# Side-chain substitutions in a minibinder against archaeal ribosomal protein eS6

The site on the archaeal small ribosomal subunit protein eS6 posed a problem of mixed chemistry. Its strands and loops placed hydrophobic side chains among polar amides, lysines and exposed backbone, so a binder had to cover nonpolar surface without leaving buried polar groups unpaired. The starting binder was a 63-residue, three-helix protein.

Target sequence: MVSFKLVIGSKDGKCVQKEVQEPEAKTLLGKKIGDMISGDHLGFAGYEFQITGGSDYCGFPMRKDIEGFSRKKILAVEAIGLRKKAKGVRTRKTICGNTIHPKISQVNLKITKEGKEPIVAPPKTEEKK

Starting binder sequence: GPDRELTEEDYMFYANVAYFLYYKYEEELGDEEEIIRKARERLRENMREQGLERYVDRIIEVL

Folding the sequences together gives this model.
Amino acid sequence: MVSFKLVIGSKDGKCVQKEVQEPEAKTLLGKKIGDMISGDHLGFAGYEFQITGGSDYCGFPMRKDIEGFSRKKILAVEAIGLRKKAKGVRTRKTICGNTIHPKISQVNLKITKEGKEPIVAPPKTEEKK
Amino acid sequence: GPDRELTEEDYMFYANVAYFLYYKYEEELGDEEEIIRKARERLRENMREQGLERYVDRIIEVL
């Protein structure tokens, strides 16, 4: 059974977690970082998202610039998932490719169009005018 | 309270929040140190809203 935890972030940087399972989760298989997707197939009517990243079941982050779904070891100077390093120091690290597959655990979605119902809780001081 | 630990699920979630924020600010800013500083600040705000601010240093290691 395929399932993903979605890290859904608003344009202002507030993030929430949602979970999707089959059949909705299958719509994400084969998608890549950068792809635009409709929230309608994920249970978020009216929303549109952009896939911005994710991580696999072991926590290794996905990279936009690495094609495919295989883990790879790379030498990185400055890269996501690295602790603070001296400038110019290369570190060998493991990352995932840019493609969503069944062993991905989390998928990062940026809201590009707000839908009918809020995913991110509105400010408590929201008021009609 | 002081007895509540950051769960593995919380850790995985906030690690990915950090990744999300990194790419968000990367698109807005050109300086790597400023990108990371902004991402850490916004991560702290996200964790504060859930009462987990005291654990933020454990998460920022992913950046």
């Amino acid at each position: 059974m395929v399932s993903f935890k979605l890290v859904i972030g608003s344009k202002d940087g507030k993030c929430v977690q949602k979970e999707v399972q089959e059949p909705e989760a299958k719509t994400l298989l084969g998608k890549k970082i950068g792809d635009m997707i409709s929230g309608d197939h994920l249970g978020f009517a009216g929303y549109e998202f952009q896939i911005t990243g994710g991580s696999d079941y072991c926590g290794f982050p996905m990279r936009k610039d690495i094609e495919g779904f295989s883990r790879k070891k790379i030498l990185a100077v400055e890269a996501i998932g690295l602790r603070k390093k001296a400038k110019g120091v290369r570190t060998r690290k493991t990352i995932c490719g840019n493609t969503i597959h069944p062993k991905i655990s989390q998928v990062n979605l940026k809201i590009t169009k707000e839908g009918k119902e809020p995913i991110v809780a509105p400010p408590k001081t929201e008021e009609k005018k | 309270g002081p007895d509540r630990e950051l769960t593995e699920e919380d850790y995985m979630f906030y690690a990915n929040v950090a990744y999300f924020l990194y790419y968000k600010y990367e698109e807005e800013l050109g300086d790597e140190e400023e990108i990371i500083r902004k991402a850490r600040e916004r991560l702290r705000e996200n964790m504060r809203e859930q009462g987990l601010e005291r654990y933020v240093d454990r998460i920022i290691e992913v950046l």

All structures and binding effects were computed, and experiments might show something different. Each design was made from the best design so far and compared with it, and substitutions were carried forward only where stated.

## N46Y

The N46Y variant was predicted to bind the target much worse. In helix 2, N46 had hydrogen-bonded to the backbone of target G13 and C15. Tyrosine kept the C15 bond and packed there, but lost G13, and the salt bridge from binder R42 to target D12 also disappeared. The ring may have been too bulky for this stretch of backbone.

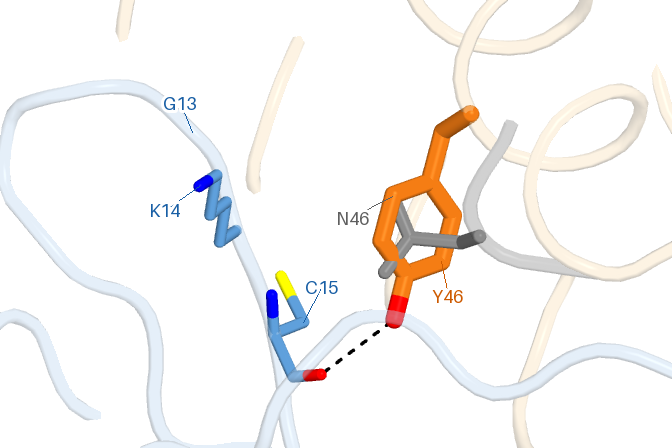
N46Y beside target G13, K14 and C15, with the old side chain gray, the new one orange and target residues blue. Throughout, dashed lines are the polar contacts of just the one model drawn; the text follows the consensus of the predictions, so the two can differ.

## N16S/Y22W/N46W/V62T

Once N16S/Y22W/N46W/V62T was introduced, the binder was predicted to bind far more loosely. The original residues, spread over all three helices, had made contacts that included target S55, I80, C15 and G81, respectively. The variant could not be placed reliably on the target, and no single substitution could be blamed.

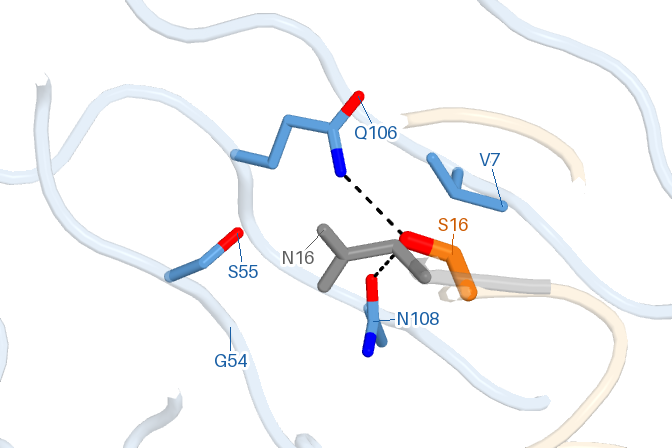
N16S with target V7, S55, Q106 and N108.

## L21V/Y22F/E61R/V62F

In helices 1 and 3, L21V/Y22F/E61R/V62F greatly weakened predicted binding. Binder L21 and Y22 had rested against target G13 and I80, while binder E61 grazed target G81 and binder V62 formed a backbone hydrogen bond with it. The new binding geometry was too uncertain to explain the loss.

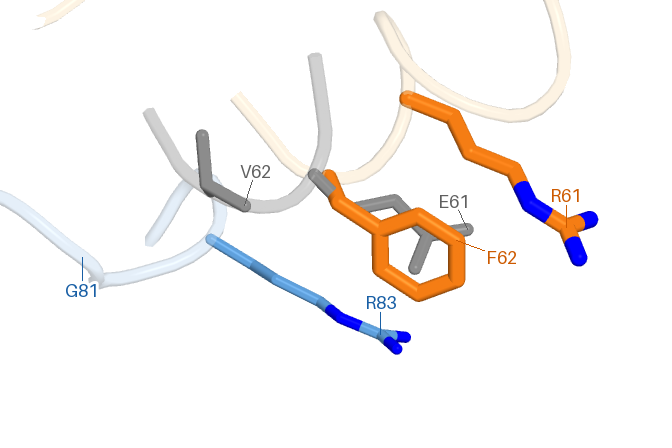
V62F and E61R near target G81 and R83, with the variant laid onto the earlier design's pose.

## Y23F

The Y23F variant was predicted to bind about as well. In helix 1, Y23 had leaned on target I80, whereas phenylalanine found no steady partner, and binder E33 gained contact with target K84. The hydroxyl appeared dispensable.

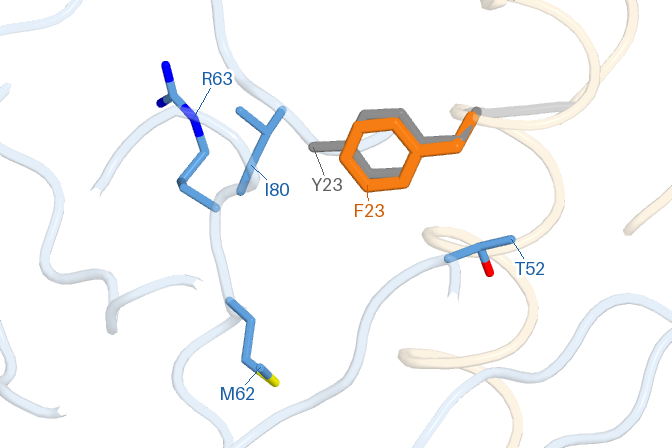
Y23F with target T52, M62, R63 and I80.

## M12D

With M12D in place, the binder was expected to bind as before. Both residues at this helix 1 position hydrogen-bonded to target Q106 through their backbone, which probably explained why such different side chains were tolerated.

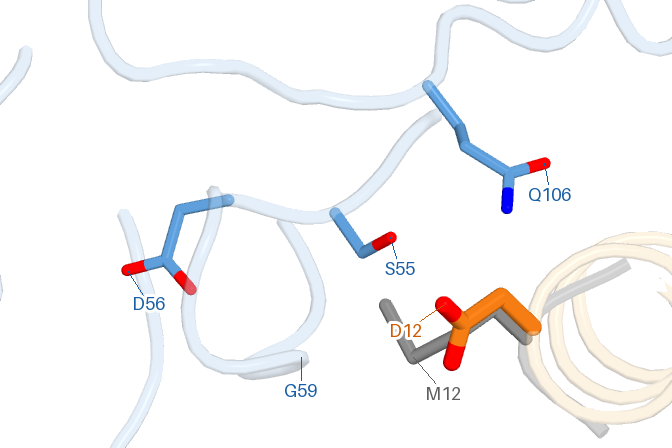
M12D near target S55, D56, G59 and Q106.

## R42E

The charge reversal R42E in helix 2 sharply weakened predicted binding. Arginine had formed a salt bridge with target D12, hydrogen-bonded to its backbone and packed against target G13. Glutamate only brushed these residues, and its negative charge was probably unwelcome beside the aspartate.

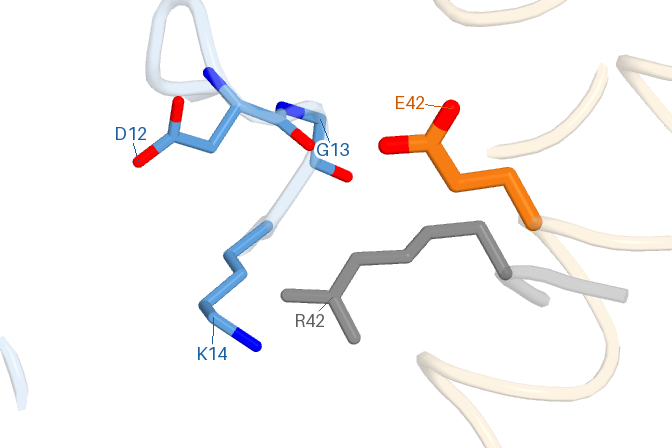
R42E beside target D12, G13 and K14.

## F20L

The F20L variant was predicted to bind better and became the best design so far. In helix 1, phenylalanine had contacted target G9, C15, N108 and K110, whereas leucine lay against target V7, G9 and C15. Binder Y22, I36 and I60 also gained packing with target L82. The smaller hydrophobic side chain may have let the helices settle more favorably across the site.

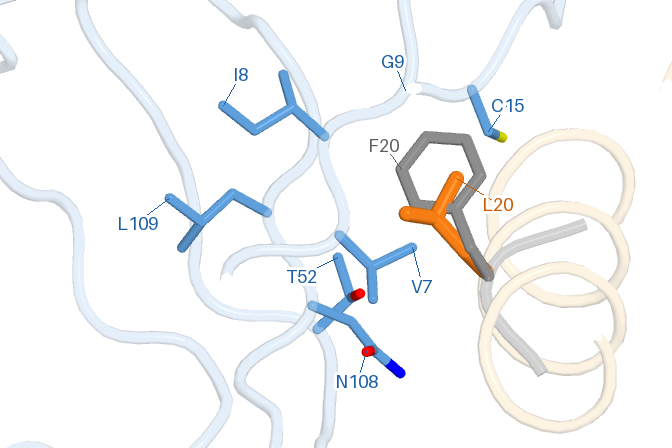
F20L among target V7, G9, C15, T52 and N108.

## R40L

Once R40L was made, modelled binding became much looser. In helix 2, R40 had both packed against target L82 and hydrogen-bonded to its backbone. Leucine preserved only the packing, and binder R42 lost its salt bridge to target D12. Nonpolar contact alone apparently could not replace the polar anchor on this loop.

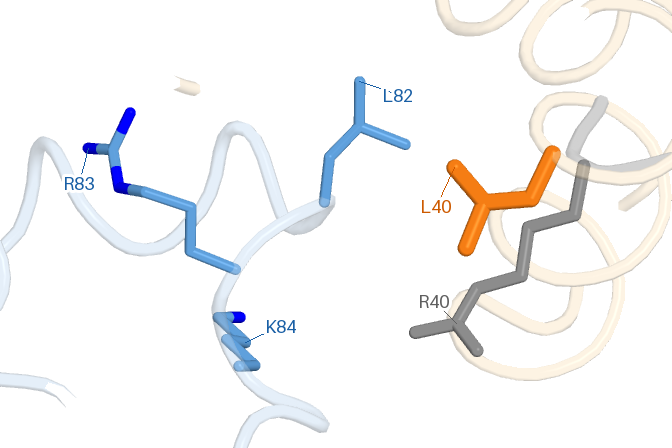
R40L with target L82, R83 and K84.

## V62A

Near the binder's C-terminus, V62A strengthened predicted binding and was carried forward with F20L. Neither the valine, at this stage, nor the alanine held a persistent target contact, and binder I36 lost its packing with target L82. The contacts did not explain the gain.

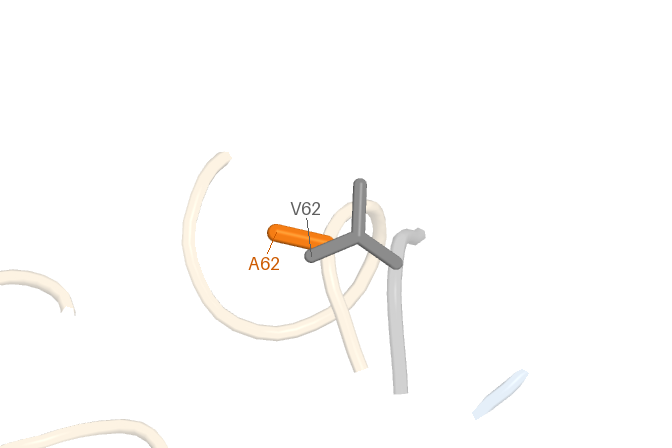
V62A, with no target residue close enough to be drawn.

## K24I/N46Q/E61D/L63Q

The K24I/N46Q/E61D/L63Q variant was predicted to bind better, and all four substitutions joined the best design so far. In helix 1, K24 had hydrogen-bonded to the backbone of target K11 and touched target G13. Isoleucine instead packed against target G9, S10, K11 and K110, removing a positive charge from a lysine-rich neighborhood. Binder Q46 kept the hydrogen bond to the target C15 backbone and added packing there, but gave up the bond to target G13.

At the C-terminus, D61 retained a backbone hydrogen bond to target R83. Binder L63 had contacted target L82 and R83, whereas glutamine lay against target G81 and hydrogen-bonded with target K93 and the L82 backbone. Elsewhere, binder N16 gained a hydrogen bond to target Q106. The improvement could not be assigned to any one substitution.

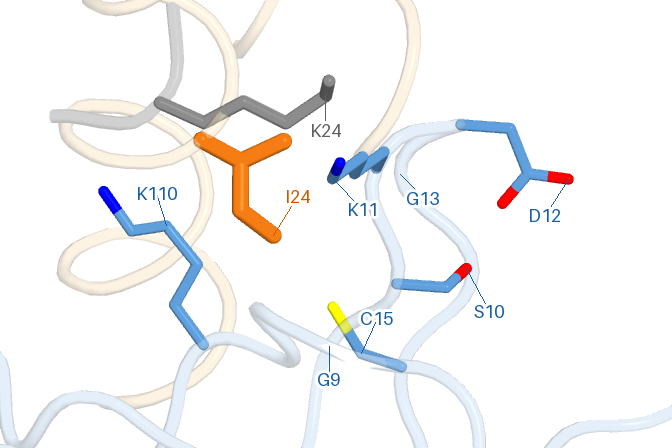
K24I among target G9, S10, K11, G13 and K110.

## R42I

With R42I introduced, the binder was predicted to bind more loosely. By now R42 no longer paired with target D12, but hydrogen-bonded to the target G13 backbone and packed against target G13 and K14. Isoleucine made no lasting contact. The arginine's reach and hydrogen bonding seemed to outweigh its proximity to the like charge of target K14.

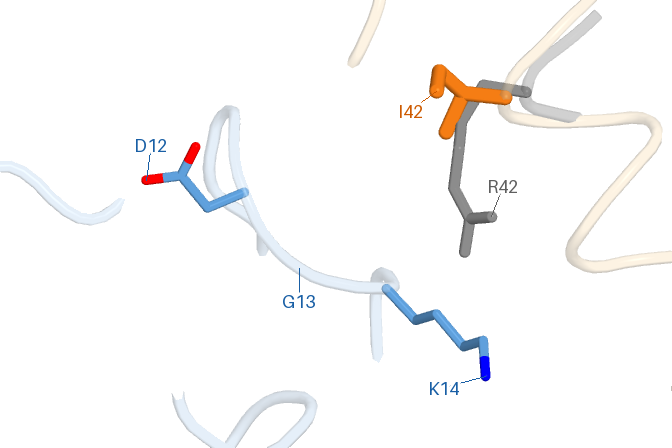
R42I near target D12, G13 and K14.

## I60Y

In helix 3, I60Y greatly weakened predicted binding. Isoleucine had only skimmed target L82 and R83, while tyrosine packed against L82. However, binder N16 lost its packing with target V7 and its hydrogen bond to target Q106. The larger ring may have gained local contact by shifting helix 1.

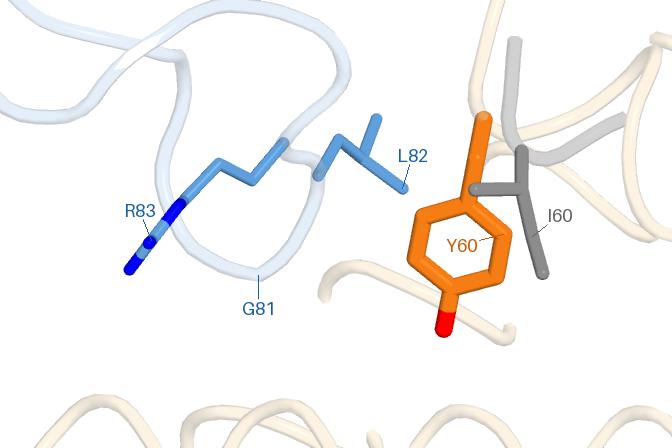
I60Y beside target G81, L82 and R83.

## N16Y

The N16Y variant was predicted to bind far worse. From helix 1, N16 had hydrogen-bonded to target S55, Q106 and N108 while resting against target V7. No dependable arrangement emerged for the variant, but a large ring was unlikely to reproduce this compact polar network.

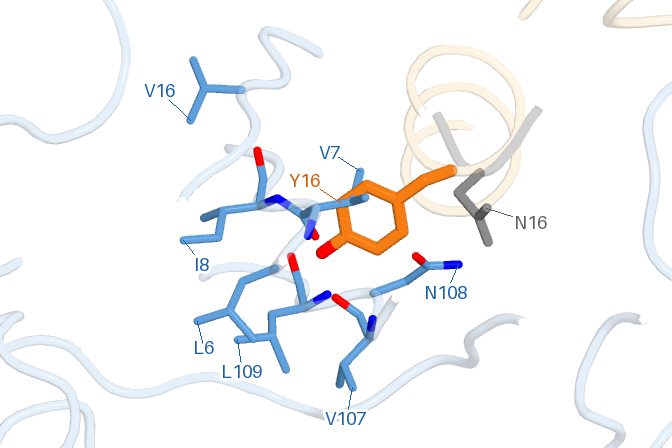
N16Y near target V7, I8, V107 and N108, with the variant laid onto the earlier design's pose.

## Y19E

After Y19E, the binder was expected to bind much as before. The helix 1 tyrosine had covered target P61, I80 and G81, while glutamate made only glancing contact with target P61, I80 and N108. Despite its position in the interface, the ring appeared to offer little net benefit.

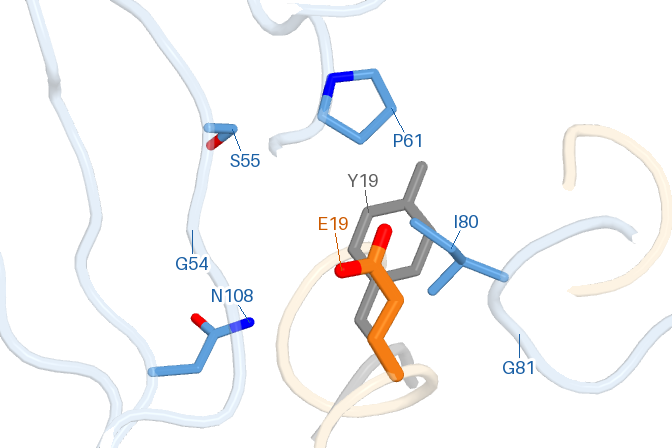
Y19E with target P61, I80, G81 and N108.

## N16E

The amide-to-acid substitution N16E weakened predicted binding. Glutamate kept the asparagine's packing partners and its hydrogen bonds to target S55 and N108, but not the bond to target Q106. A longer side chain that could accept but not donate hydrogen bonds was probably only a partial match for this polar cluster.

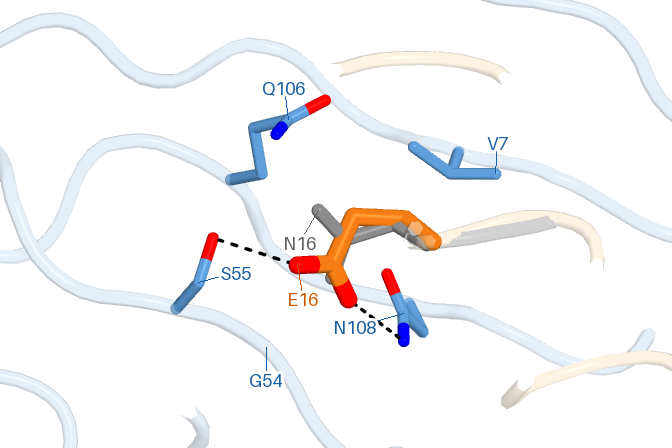
N16E among target V7, S55, Q106 and N108.

## F13W/V17Y/Y22M/R42I

The F13W/V17Y/Y22M/R42I variant was predicted to bind much worse. Binder F13 had packed against target V7, V16 and Q17, and binder V17, Y22 and R42 had met target C15, L82 and G13, respectively. The variant's placement was unresolved. R42I alone had been less damaging, so the helix 1 substitutions probably added to the loss, perhaps by crowding the strands.

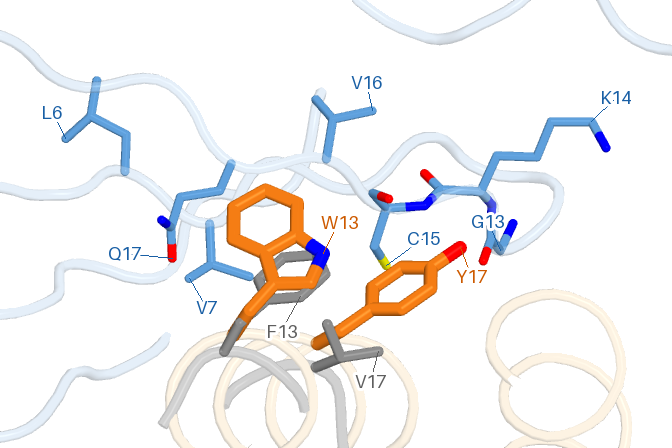
F13W and V17Y near target V7, C15, V16 and Q17, with the variant laid onto the earlier design's pose.

## L20Y/Y25K/E33D/I36R

Once L20Y/Y25K/E33D/I36R was introduced, computed binding became looser. Binder L20 had by then nestled among target V7, I8, T52, N108, L109 and K110. Of these, tyrosine kept only T52 and K110, adding packing with target G9 and C15 and hydrogen bonds to the backbone of target G9 and S10.

Binder R36 preserved the isoleucine's contact with target L82 and added bonds to the backbone of target A79 and G81. Binder positions 25 and 33 remained marginal. The new hydrogen bonds may not have repaid the lost packing, although no substitution was tested alone.

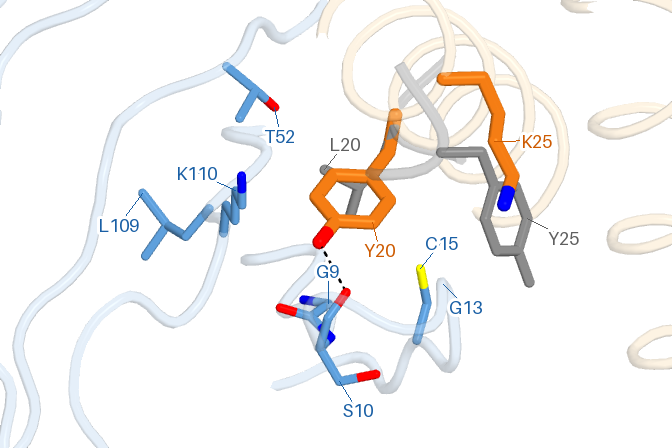
L20Y and Y25K with target G9, S10, C15, T52 and K110.

## N16L

The polar-to-nonpolar substitution N16L greatly weakened predicted binding, and the complex could not be modelled with confidence. Leucine was close to asparagine in size but could not supply its side-chain hydrogen bonds to target S55, Q106 and N108, suggesting that polarity mattered here as well as fit.

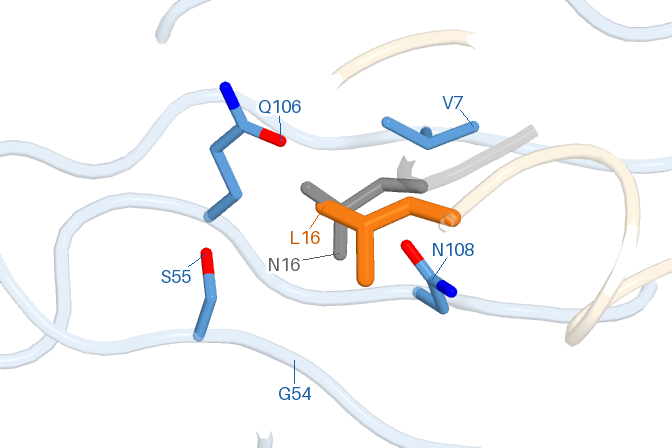
N16L beside target V7, S55, Q106 and N108.

## E32H

The E32H variant was predicted to bind about as well. In helix 2, E32 had sat near the like charge of target E78, while histidine made no consistent contact. Any repulsion at this edge of the interface was probably minor.

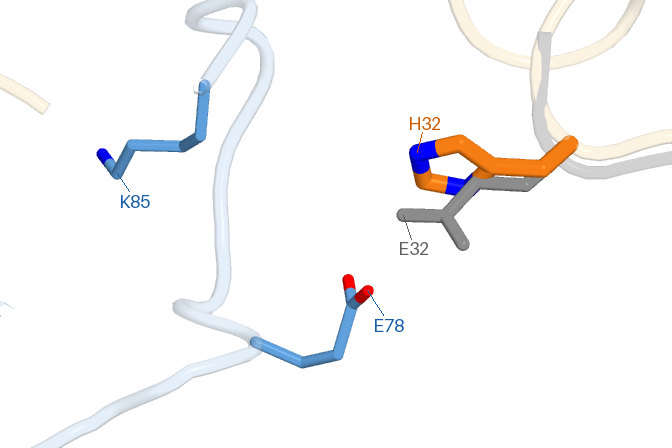
E32H near target E78 and K85.

## F20L/K24I/N46Q/E61D/V62A/L63Q

The best design overall carried F20L/K24I/N46Q/E61D/V62A/L63Q. It was predicted to bind far better than the starting binder, and its interface was modelled with confidence.

Final binder sequence: GPDRELTEEDYMFYANVAYLLYYIYEEELGDEEEIIRKARERLREQMREQGLERYVDRIIDAQ

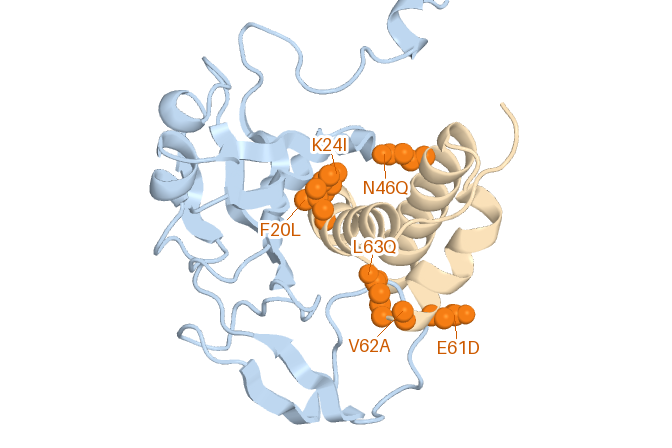
The whole final complex, with the target pale blue, the binder pale orange and the side chains that differ from the start as orange spheres.

## What the predictions favored

The predictions favored a first helix that combined a precise polar anchor with moderately sized hydrophobic side chains. Binder position 16 was best served by asparagine, bonded to target S55, Q106 and N108, and glutamate, leucine and tyrosine all fared worse. Leucine was preferred over phenylalanine at position 20, flanked by binder F13, V17 and I24, although I24 was supported only as part of a group.

From helix 2, the predictions favored hydrogen-bond donors directed at exposed target backbone: arginine at binder position 40 for target L82, arginine at 42 for target G13, and an amide at 46 for target C15. Alanine was preferred over valine at binder position 62, while positions 12, 19, 23 and 32 tolerated the replacements tried. The changes to avoid were removing either arginine, placing an acid beside target D12, and introducing bulky aromatic rings at binder positions 16, 46 or 60.